Mutating a nanobody against a bacterial four helix bundle protein

The target is a bacterial four helix bundle protein: MVGSYERLEVWERAHALALRIYAVTRNFPRAELYGLVSQLRRAAVGVPTNIAEGQSRASRKDYLRFCFIARGSLSELTYLLRLARDLGYVSVEDYTSAVEECDRVGRMLNGLMNYLGKSQVARV

The starting nanobody, numbered sequentially like the target: EVQLQASGGGLVQAGGSLRLSCAASGSLYGIVSMAWYRQSPGKERELVAKSVGPFTYIADSVKGRFTISNDAAKNTVDLQMNSLKPEDTAVYYCNARILVTSSSGTTENDVWGQGTQVTVSS

Co-folded model of the target and the binder:
Amino acid sequence: MVGSYERLEVWERAHALALRIYAVTRNFPRAELYGLVSQLRRAAVGVPTNIAEGQSRASRKDYLRFCFIARGSLSELTYLLRLARDLGYVSVEDYTSAVEECDRVGRMLNGLMNYLGKSQVARV
Amino acid sequence: EVQLQASGGGLVQAGGSLRLSCAASGSLYGIVSMAWYRQSPGKERELVAKSVGPFTYIADSVKGRFTISNDAAKNTVDLQMNSLKPEDTAVYYCNARILVTSSSGTTENDVWGQGTQVTVSS
Repeated sequence: MVGSYERLEVWERAHALALRIYAVTRNFPRAELYGLVSQLRRAAVGVPTNIAEGQSRASRKDYLRFCFIARGSLSELTYLLRLARDLGYVSVEDYTSAVEECDRVGRMLNGLMNYLGKSQVARV
Repeated sequence: EVQLQASGGGLVQAGGSLRLSCAASGSLYGIVSMAWYRQSPGKERELVAKSVGPFTYIADSVKGRFTISNDAAKNTVDLQMNSLKPEDTAVYYCNARILVTSSSGTTENDVWGQGTQVTVSS
């Protein structure tokens, strides 16, 4: 119902965010290939992959747990983006746009998690 | 550019089945989802089923009767319609959502196939 439709949209935005991080990191210095580039891409990919993993689970409790993991990846990504900006690897414009999308995905993920949590609480 | 070709519509008696097929061709990069919508006379176009990455969605009005599947080798998405009712009569449209992503942002575009008529006689 409501939760199932919302999970589609949050996954779409998380996937787009992962694609954007690959574009953002494309021209980072080669010295960062196995450092910051790898860390940024891993954190970004962790968002849609954990949402998908949660959806494949039988229970809402497991689904919610994977959503928490996805939110953790999103938080890591947000920090790593700030670090990349402060090191001069990402323009202020690209940083601001990317963080706005992180915030959007975060709000959507929180909405899904609230839905999953309310359904559990409502059962008493 | 992405082009969508829908097929499989037609006339069927109530209780019957039809299978719609949507084939995507052209530049397939960036397709994030494929979906089936329908529009009955005097009504707004409504989402019937959607395939997004590892997820599928079926509208409540057709749940249990319709299923969506895809074939990555053929780049097709199919809508299997069983136990058809007169109220399922509509023009059915295939849709693809395309993401164009750069370091500065993501643009979402929808591509639509030409509609295919499904008519369910009582």

All structures and binding effects described here come from computation, and none has been measured.

The first step puts alanine in place of Val52 in the binder's CDR2 loop and tyrosine in place of Asn109 in CDR3. Val52 rests against target Leu8, Trp11 and Glu12, while Asn109 has no lasting contact. Predicted affinity improves on the starting design, and both mutations are kept. Alanine reaches the same residues and Tyr109 stays off the target, so the contacts do not explain the gain.

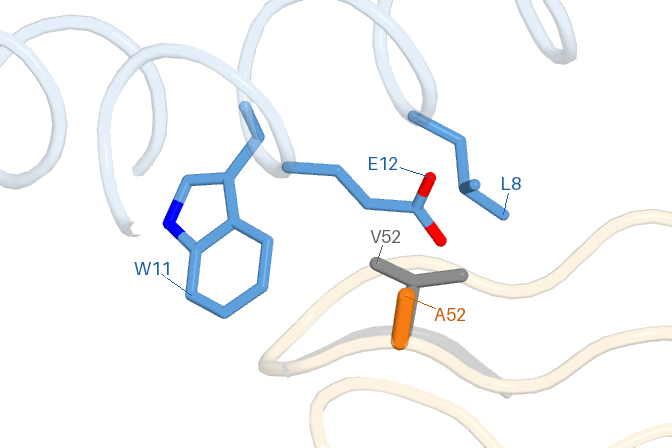
Alanine (orange) in place of binder Val52 (gray), with target Leu8, Trp11 and Glu12 (blue). Here and below, any dashes link polar atoms that lie close in one sampled model; only those that persist from model to model count as bonds in the text.

Next come valine in place of Phe55 (CDR2) and glycine in place of Ser103 (CDR3). Phe55 lies against target Arg7, Leu8, Trp11, Ile51, Ala52 and Gln55; Ser103 touches target Val24 and hydrogen-bonds to Asp94. The predicted verdict is a greatly impaired binder, and the pair is dropped. Valine misses Arg7 and Ile51, and glycine only grazes the target, so both probably leave surface uncovered.

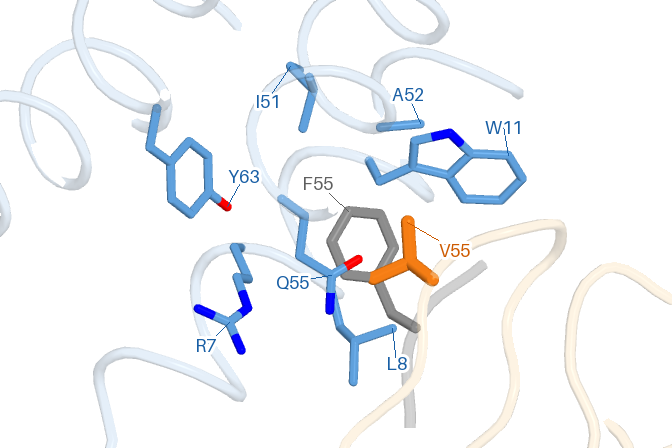
Valine in place of binder Phe55, with target Arg7, Leu8, Trp11, Ile51, Ala52 and Gln55.

Step three puts phenylalanine in place of both Tyr29 (CDR1) and Leu99 (CDR3), and alanine in place of Ser103. Tyr29 has no steady contact, Leu99 touches target Ala16, and Ser103 meets Val24 and Asp94. After these mutations, predicted affinity is higher, and all three are carried forward. Phe29 stays clear, while Phe99 extends to target Glu12 and Arg13. Ala103 keeps Val24 and trades the Asp94 bond for a backbone hydrogen bond to Arg20. Credit cannot be assigned to any one mutation.

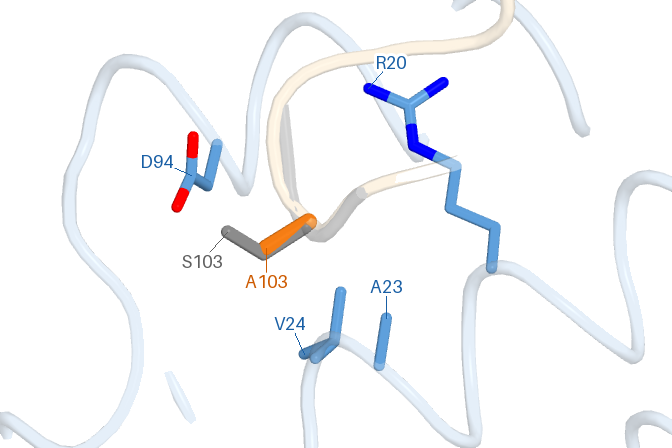
Alanine in place of binder Ser103, with target Arg20, Ala23, Val24 and Asp94.

Step four tries glutamate in place of Gly53 (CDR2), which skims target Trp11, and isoleucine in place of Glu108 (CDR3), which forms a salt bridge with target Arg13. Following these mutations, the design is predicted to bind far more weakly, and neither is kept. Isoleucine cannot pair with a charge, and Glu53 still only skims Trp11, which binder Pro54 now leaves. The lost bridge and a disturbed loop may outweigh new contacts with target Glu9 and His15.

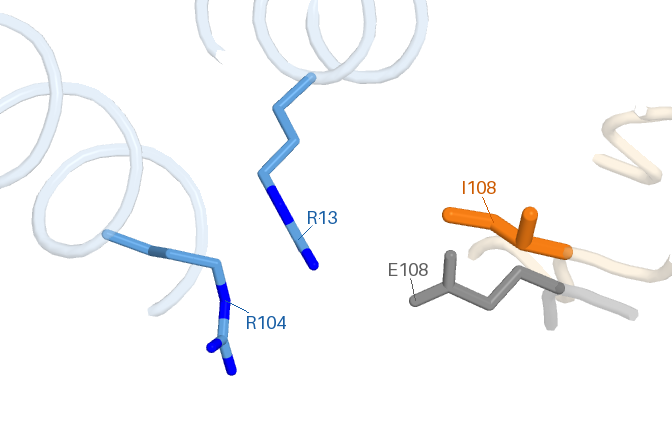
Isoleucine in place of binder Glu108, with target Arg13 and Arg104.

Step five brings leucine in place of Phe55, on the patch around target Leu8 and Trp11, and valine in place of Thr101 (CDR3), which touches target Leu19. With both applied, predicted binding is enhanced, and this becomes the running best. Leucine keeps all of phenylalanine's partners but Ile51. Valine, shaped like threonine but nonpolar, adds target Ala16 and Arg20. Binder Tyr57 gains target Ser4 and Leu8, and binder Arg97 bridges to Glu9, suggesting a closer fit overall.

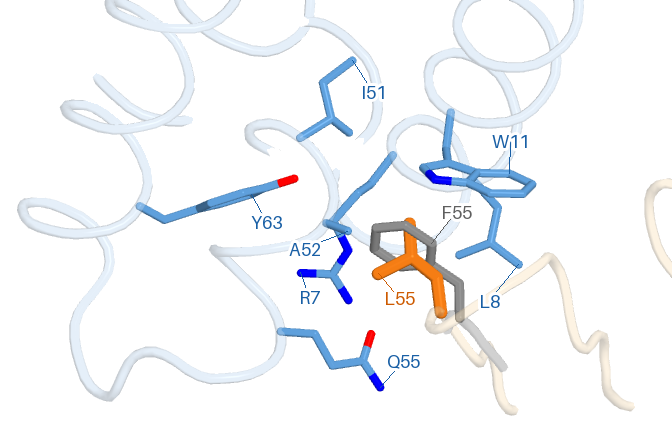
Leucine in place of binder Phe55, with target Arg7, Leu8, Trp11, Ile51, Ala52 and Gln55.

Step six puts serine in place of Gly53, beside target Trp11, and glutamine in place of Ser104 (CDR3), whose backbone hydrogen-bonds to target Ser97. Predicted affinity falls far below the running best, which stands. Gln104 keeps that bond and adds a backbone bond to Arg20, and Ser53 still brushes Trp11, so the contacts offer no explanation. The loop may need a backbone bend at 53 that glycine makes most easily.

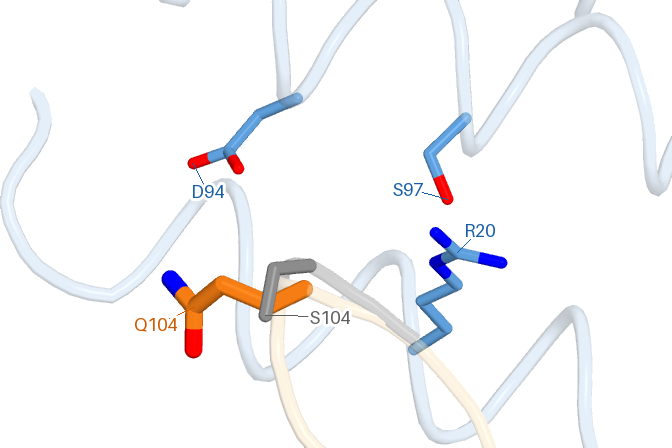
Glutamine in place of binder Ser104, with target Arg20, Asp94 and Ser97.

Step seven combines valine in place of Leu55, on the Trp11 patch, with glutamate in place of Tyr57 (CDR2), which covers target Ser4, Tyr5 and Leu8. The computed verdict is a severely impaired binder, and both are discarded. Glu57 loses Tyr5 and sets a charge beside nonpolar Leu8. As in step two, Val55 misses Arg7 and binder Ala52 leaves Leu8, suggesting that valine is too short here.

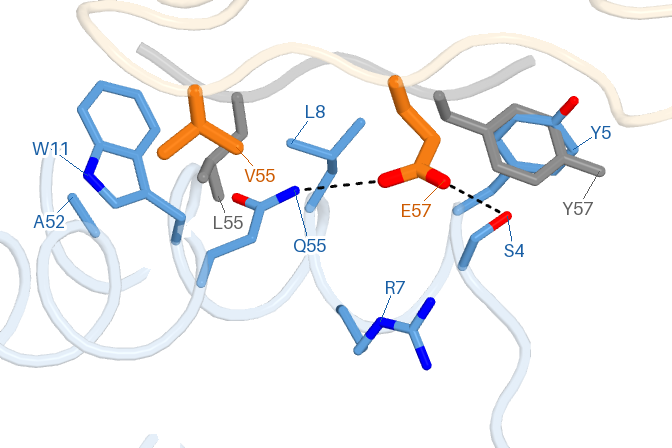
Valine in place of binder Leu55 and glutamate in place of Tyr57, with target Ser4, Tyr5, Arg7, Leu8 and Trp11.

Step eight puts phenylalanine in place of Leu55, leucine in place of Ile58 (CDR2) and serine in place of Ala103. Leu55 sits on the Trp11 patch, Ile58 has no stable contact, and Ala103 now rests on target Ala23 and Val24. After these mutations, predicted affinity is lower, and none is kept. Phe55 regains target Ile51, Ser103 regains Asp94, and Leu58 stays clear. However, binder Tyr57 loses Ser4 and Leu8, perhaps displaced by the larger ring.

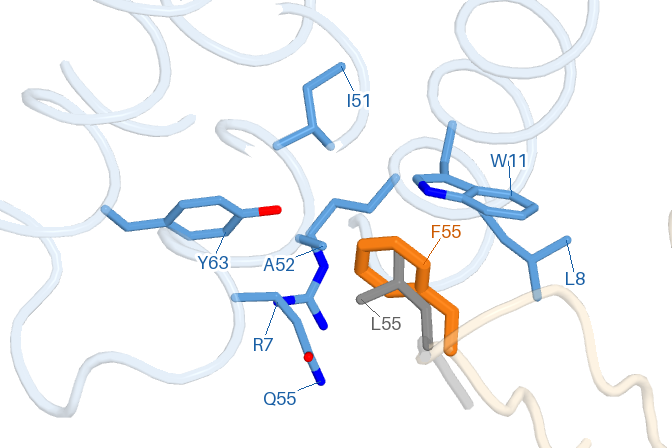
Phenylalanine in place of binder Leu55, with target Arg7, Leu8, Trp11, Ile51, Ala52 and Gln55.

Step nine pairs glycine in place of Ser102 (CDR3), which grazes target Arg20 and Ala23, with serine in place of Ala103, on Ala23 and Val24. Following these mutations, the design is expected to bind about as strongly as before, and the running best stays. Gly102 makes a backbone hydrogen bond to Arg20, and Ser103 adds a bond to Asp94. Such bonds may do little more than replace bonds to water.

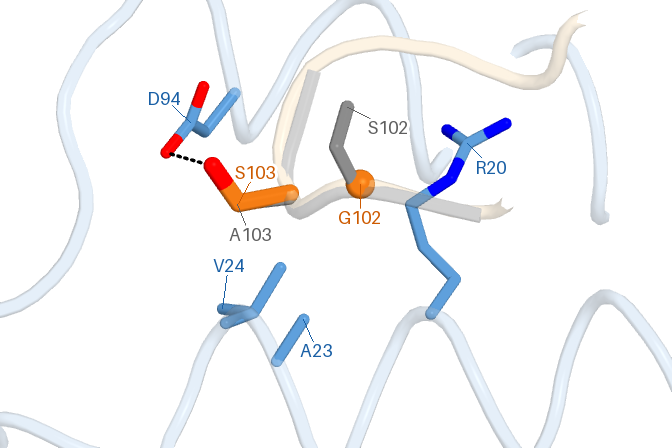
Glycine in place of binder Ser102 and serine in place of Ala103, with target Arg20, Ala23, Val24 and Asp94.

Step ten puts glutamine in place of Pro54 (CDR2), which touches target Trp11 and Ala52, and glycine in place of Tyr57, over target Ser4, Tyr5 and Leu8. With both applied, predicted binding is roughly maintained, and neither is adopted. Gln54 leaves the target, Gly57 hardly reaches it, and binder Arg97 loses Glu9. In possible compensation, target Tyr5 gains packing from binder Lys50 and a backbone hydrogen bond from binder Ala59.

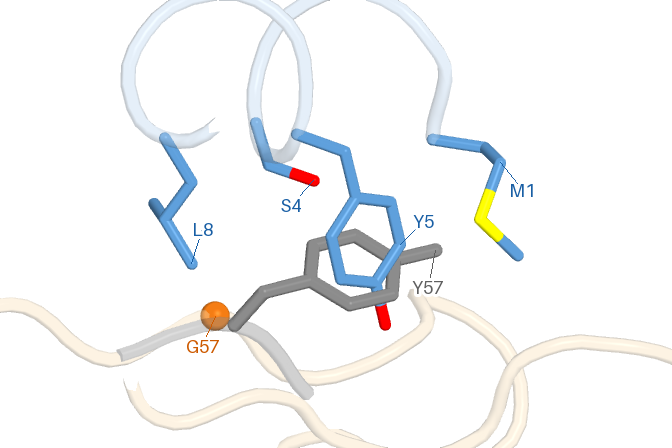
Glycine in place of binder Tyr57, with target Met1, Ser4, Tyr5 and Leu8.

Step eleven tries methionine in place of Lys50 (CDR2) and threonine in place of Ala103. Lys50 lies along target Leu8 and forms salt bridges with Glu9 and Glu12; Ala103 touches Ala23 and Val24. Predicted affinity declines steeply from the running best, and the pair is set aside. Thr103 keeps alanine's contacts and bonds to Asp94. Met50 meets Tyr5 and Leu8 but loses both bridges, and binder Arg97 loses Glu9. Leaving these acids short of partners is the likelier cost.

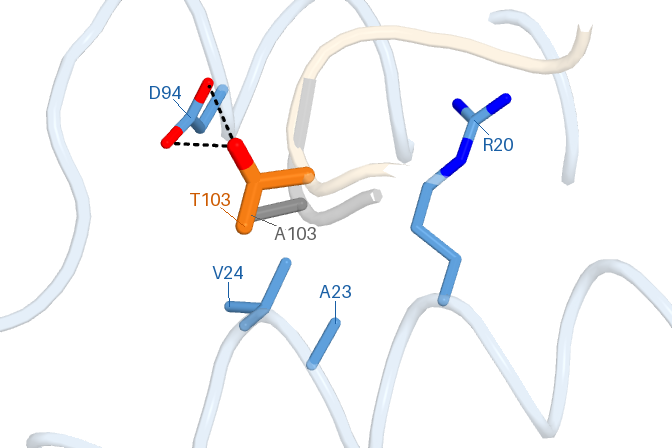
Threonine in place of binder Ala103, with target Arg20, Ala23, Val24 and Asp94.

Step twelve puts isoleucine in place of Val32 (CDR1), against target Glu12, and serine in place of Ala103, against Ala23 and Val24. The predicted verdict is a roughly equivalent binder, so the running best holds. Isoleucine finds no new partner, and serine again bonds to Asp94. Alanine and serine seem nearly interchangeable at 103.

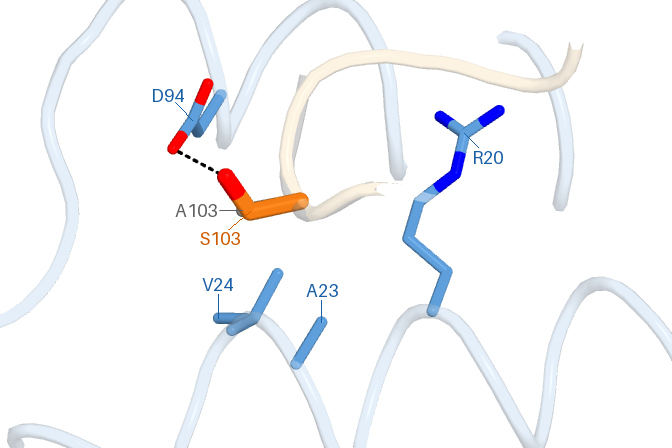
Serine in place of binder Ala103, with target Arg20, Ala23, Val24 and Asp94.

Step thirteen brings histidine in place of Lys50, the partner of target Glu9 and Glu12, and tryptophan in place of Leu55, on the Trp11 patch. After these mutations, computed affinity is much lower, and both are dropped. The variant cannot be placed reliably on the target, so its contacts are unknown. Histidine is shorter than lysine and mostly uncharged, and tryptophan is bulky; either could upset the fit.

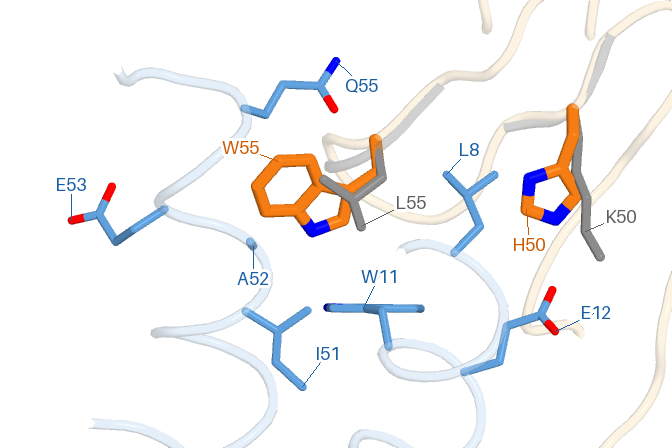
Histidine in place of binder Lys50 and tryptophan in place of Leu55, overlaid on the running best's pose, with target Leu8, Trp11, Glu12 and Gln55.

Step fourteen puts methionine in place of Lys50, which bridges to target Glu9 and Glu12, and valine in place of Ser102, at the edge of Arg20 and Ala23. Following these mutations, the design is predicted to bind more weakly, and neither is retained. Val102 remains peripheral, while Met50 again exchanges the bridges for contact with Tyr5. The repeat suggests that position 50 needs its positive charge.

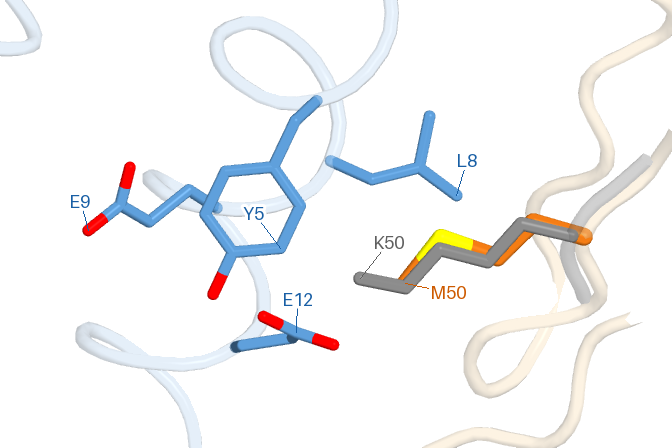
Methionine in place of binder Lys50, with target Tyr5, Leu8, Glu9 and Glu12.

Step fifteen tries aspartate in place of Gly53, near target Trp11, and alanine in place of Ser102, near Arg20 and Ala23. With both applied, predicted binding is reduced, and the running best is unchanged. Ala102 stays marginal, though the backbones of binder Ala103 and Ser104 bond to Arg20. Asp53 has no steady contact, binder Pro54 loses Trp11, and Tyr57 loses Leu8. A side chain at 53 may again be distorting CDR2.

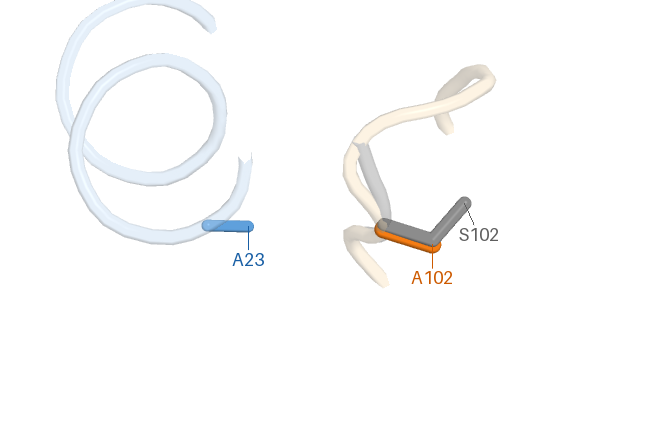
Alanine in place of binder Ser102, with target Ala23.

Step sixteen combines tryptophan in place of Leu55, on the Trp11 patch, with glutamine in place of Glu108, the partner of target Arg13. Predicted affinity drops sharply from the running best, and both are discarded. Gln108 reduces the salt bridge to a hydrogen bond. Trp55 misses Arg7, while binder Ala52, Pro54 and Val101 lose target Leu8, Trp11 and Ala16, respectively. The large ring may prop the interface open.

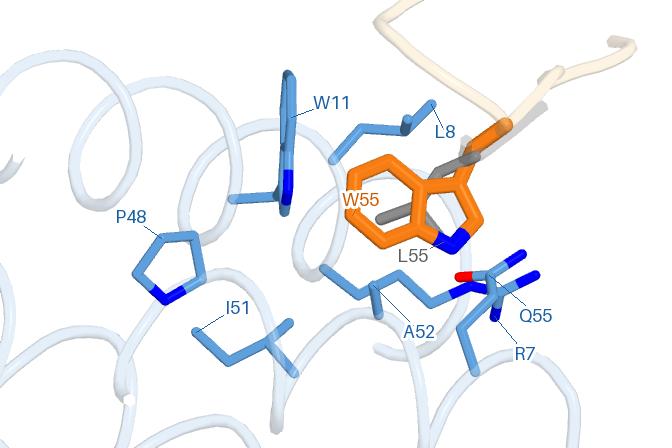
Tryptophan in place of binder Leu55, with target Arg7, Leu8, Trp11, Ala52 and Gln55.

Step seventeen puts phenylalanine in place of Leu28 (CDR1), which has no steady contact, and leucine in place of Phe99, which spans target Glu12, Arg13 and Ala16. The modelled verdict is an essentially equivalent binder, and neither is carried forward. Phe28 stays off the target, Leu99 touches only Ala16, and binder Val101 loses Ala16. The ring's wider reach at 99 therefore seems dispensable.

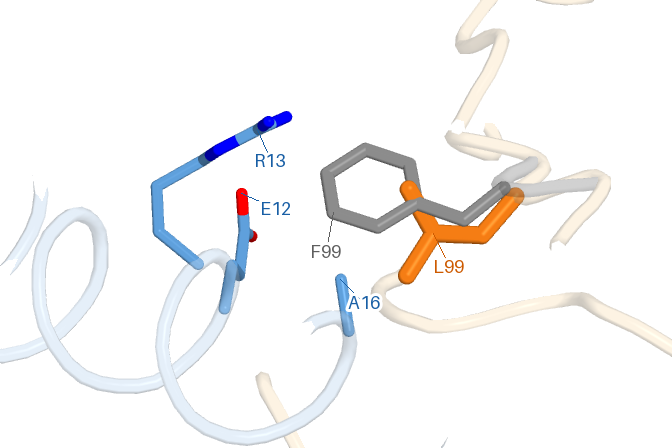
Leucine in place of binder Phe99, with target Glu12, Arg13 and Ala16.

Step eighteen brings phenylalanine in place of Pro54, against target Trp11 and Ala52, and proline in place of Glu108, paired with target Arg13. After these mutations, predicted affinity is lower, and neither is kept. Phe54 finds no lasting contact and Pro108 only brushes Arg13, though binder Ser104 gains a backbone bond to Arg20. Since Pro54 was replaced without net loss in step ten, the missing salt bridge is the stronger suspect.

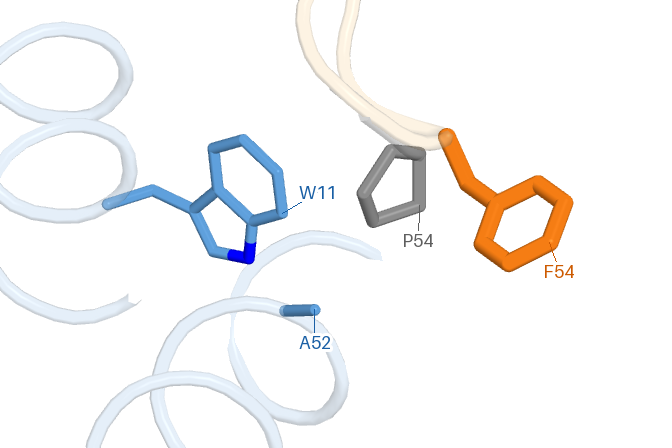
Phenylalanine in place of binder Pro54, with target Trp11 and Ala52.

The best design overall comes from step five and carries Phe29, Ala52, Leu55, Phe99, Val101, Ala103 and Tyr109. It is predicted to bind far better than the start, with moderate confidence in the modelled interface.

Its sequence is: EVQLQASGGGLVQAGGSLRLSCAASGSLFGIVSMAWYRQSPGKERELVAKSAGPLTYIADSVKGRFTISNDAAKNTVDLQMNSLKPEDTAVYYCNARIFVVSASGTTEYDVWGQGTQVTVSS

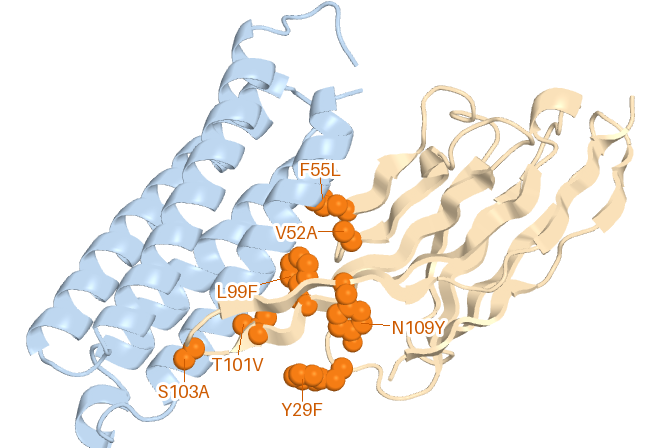
The final complex, with the target pale blue, the binder pale orange and side chains that differ from the start as orange spheres.

What the predictions favor against this target is charge pairing beside moderately sized nonpolar side chains, though every step changed several residues, so each preference is an inference. The target's Glu9 and Glu12 call for positive partners, supplied by binder Lys50 and Arg97 (the latter never varied), and its Arg13 calls for binder Glu108. The patch around target Leu8 and Trp11 suits leucine at binder position 55, supported by alanine at 52 and glycine at 53.

Further along the same helix, the predictions favor valine at binder position 101 over target Ala16, Leu19 and Arg20, phenylalanine or leucine at 99, and alanine or serine at 103 against target Ala23 and Val24. They argue against removing the charge at 50 or 108, adding a side chain at 53, using valine or tryptophan at 55, and, less certainly, putting glutamate at 57. Extra hydrogen bonds to target Arg20 or Asp94 bring no evident predicted gain.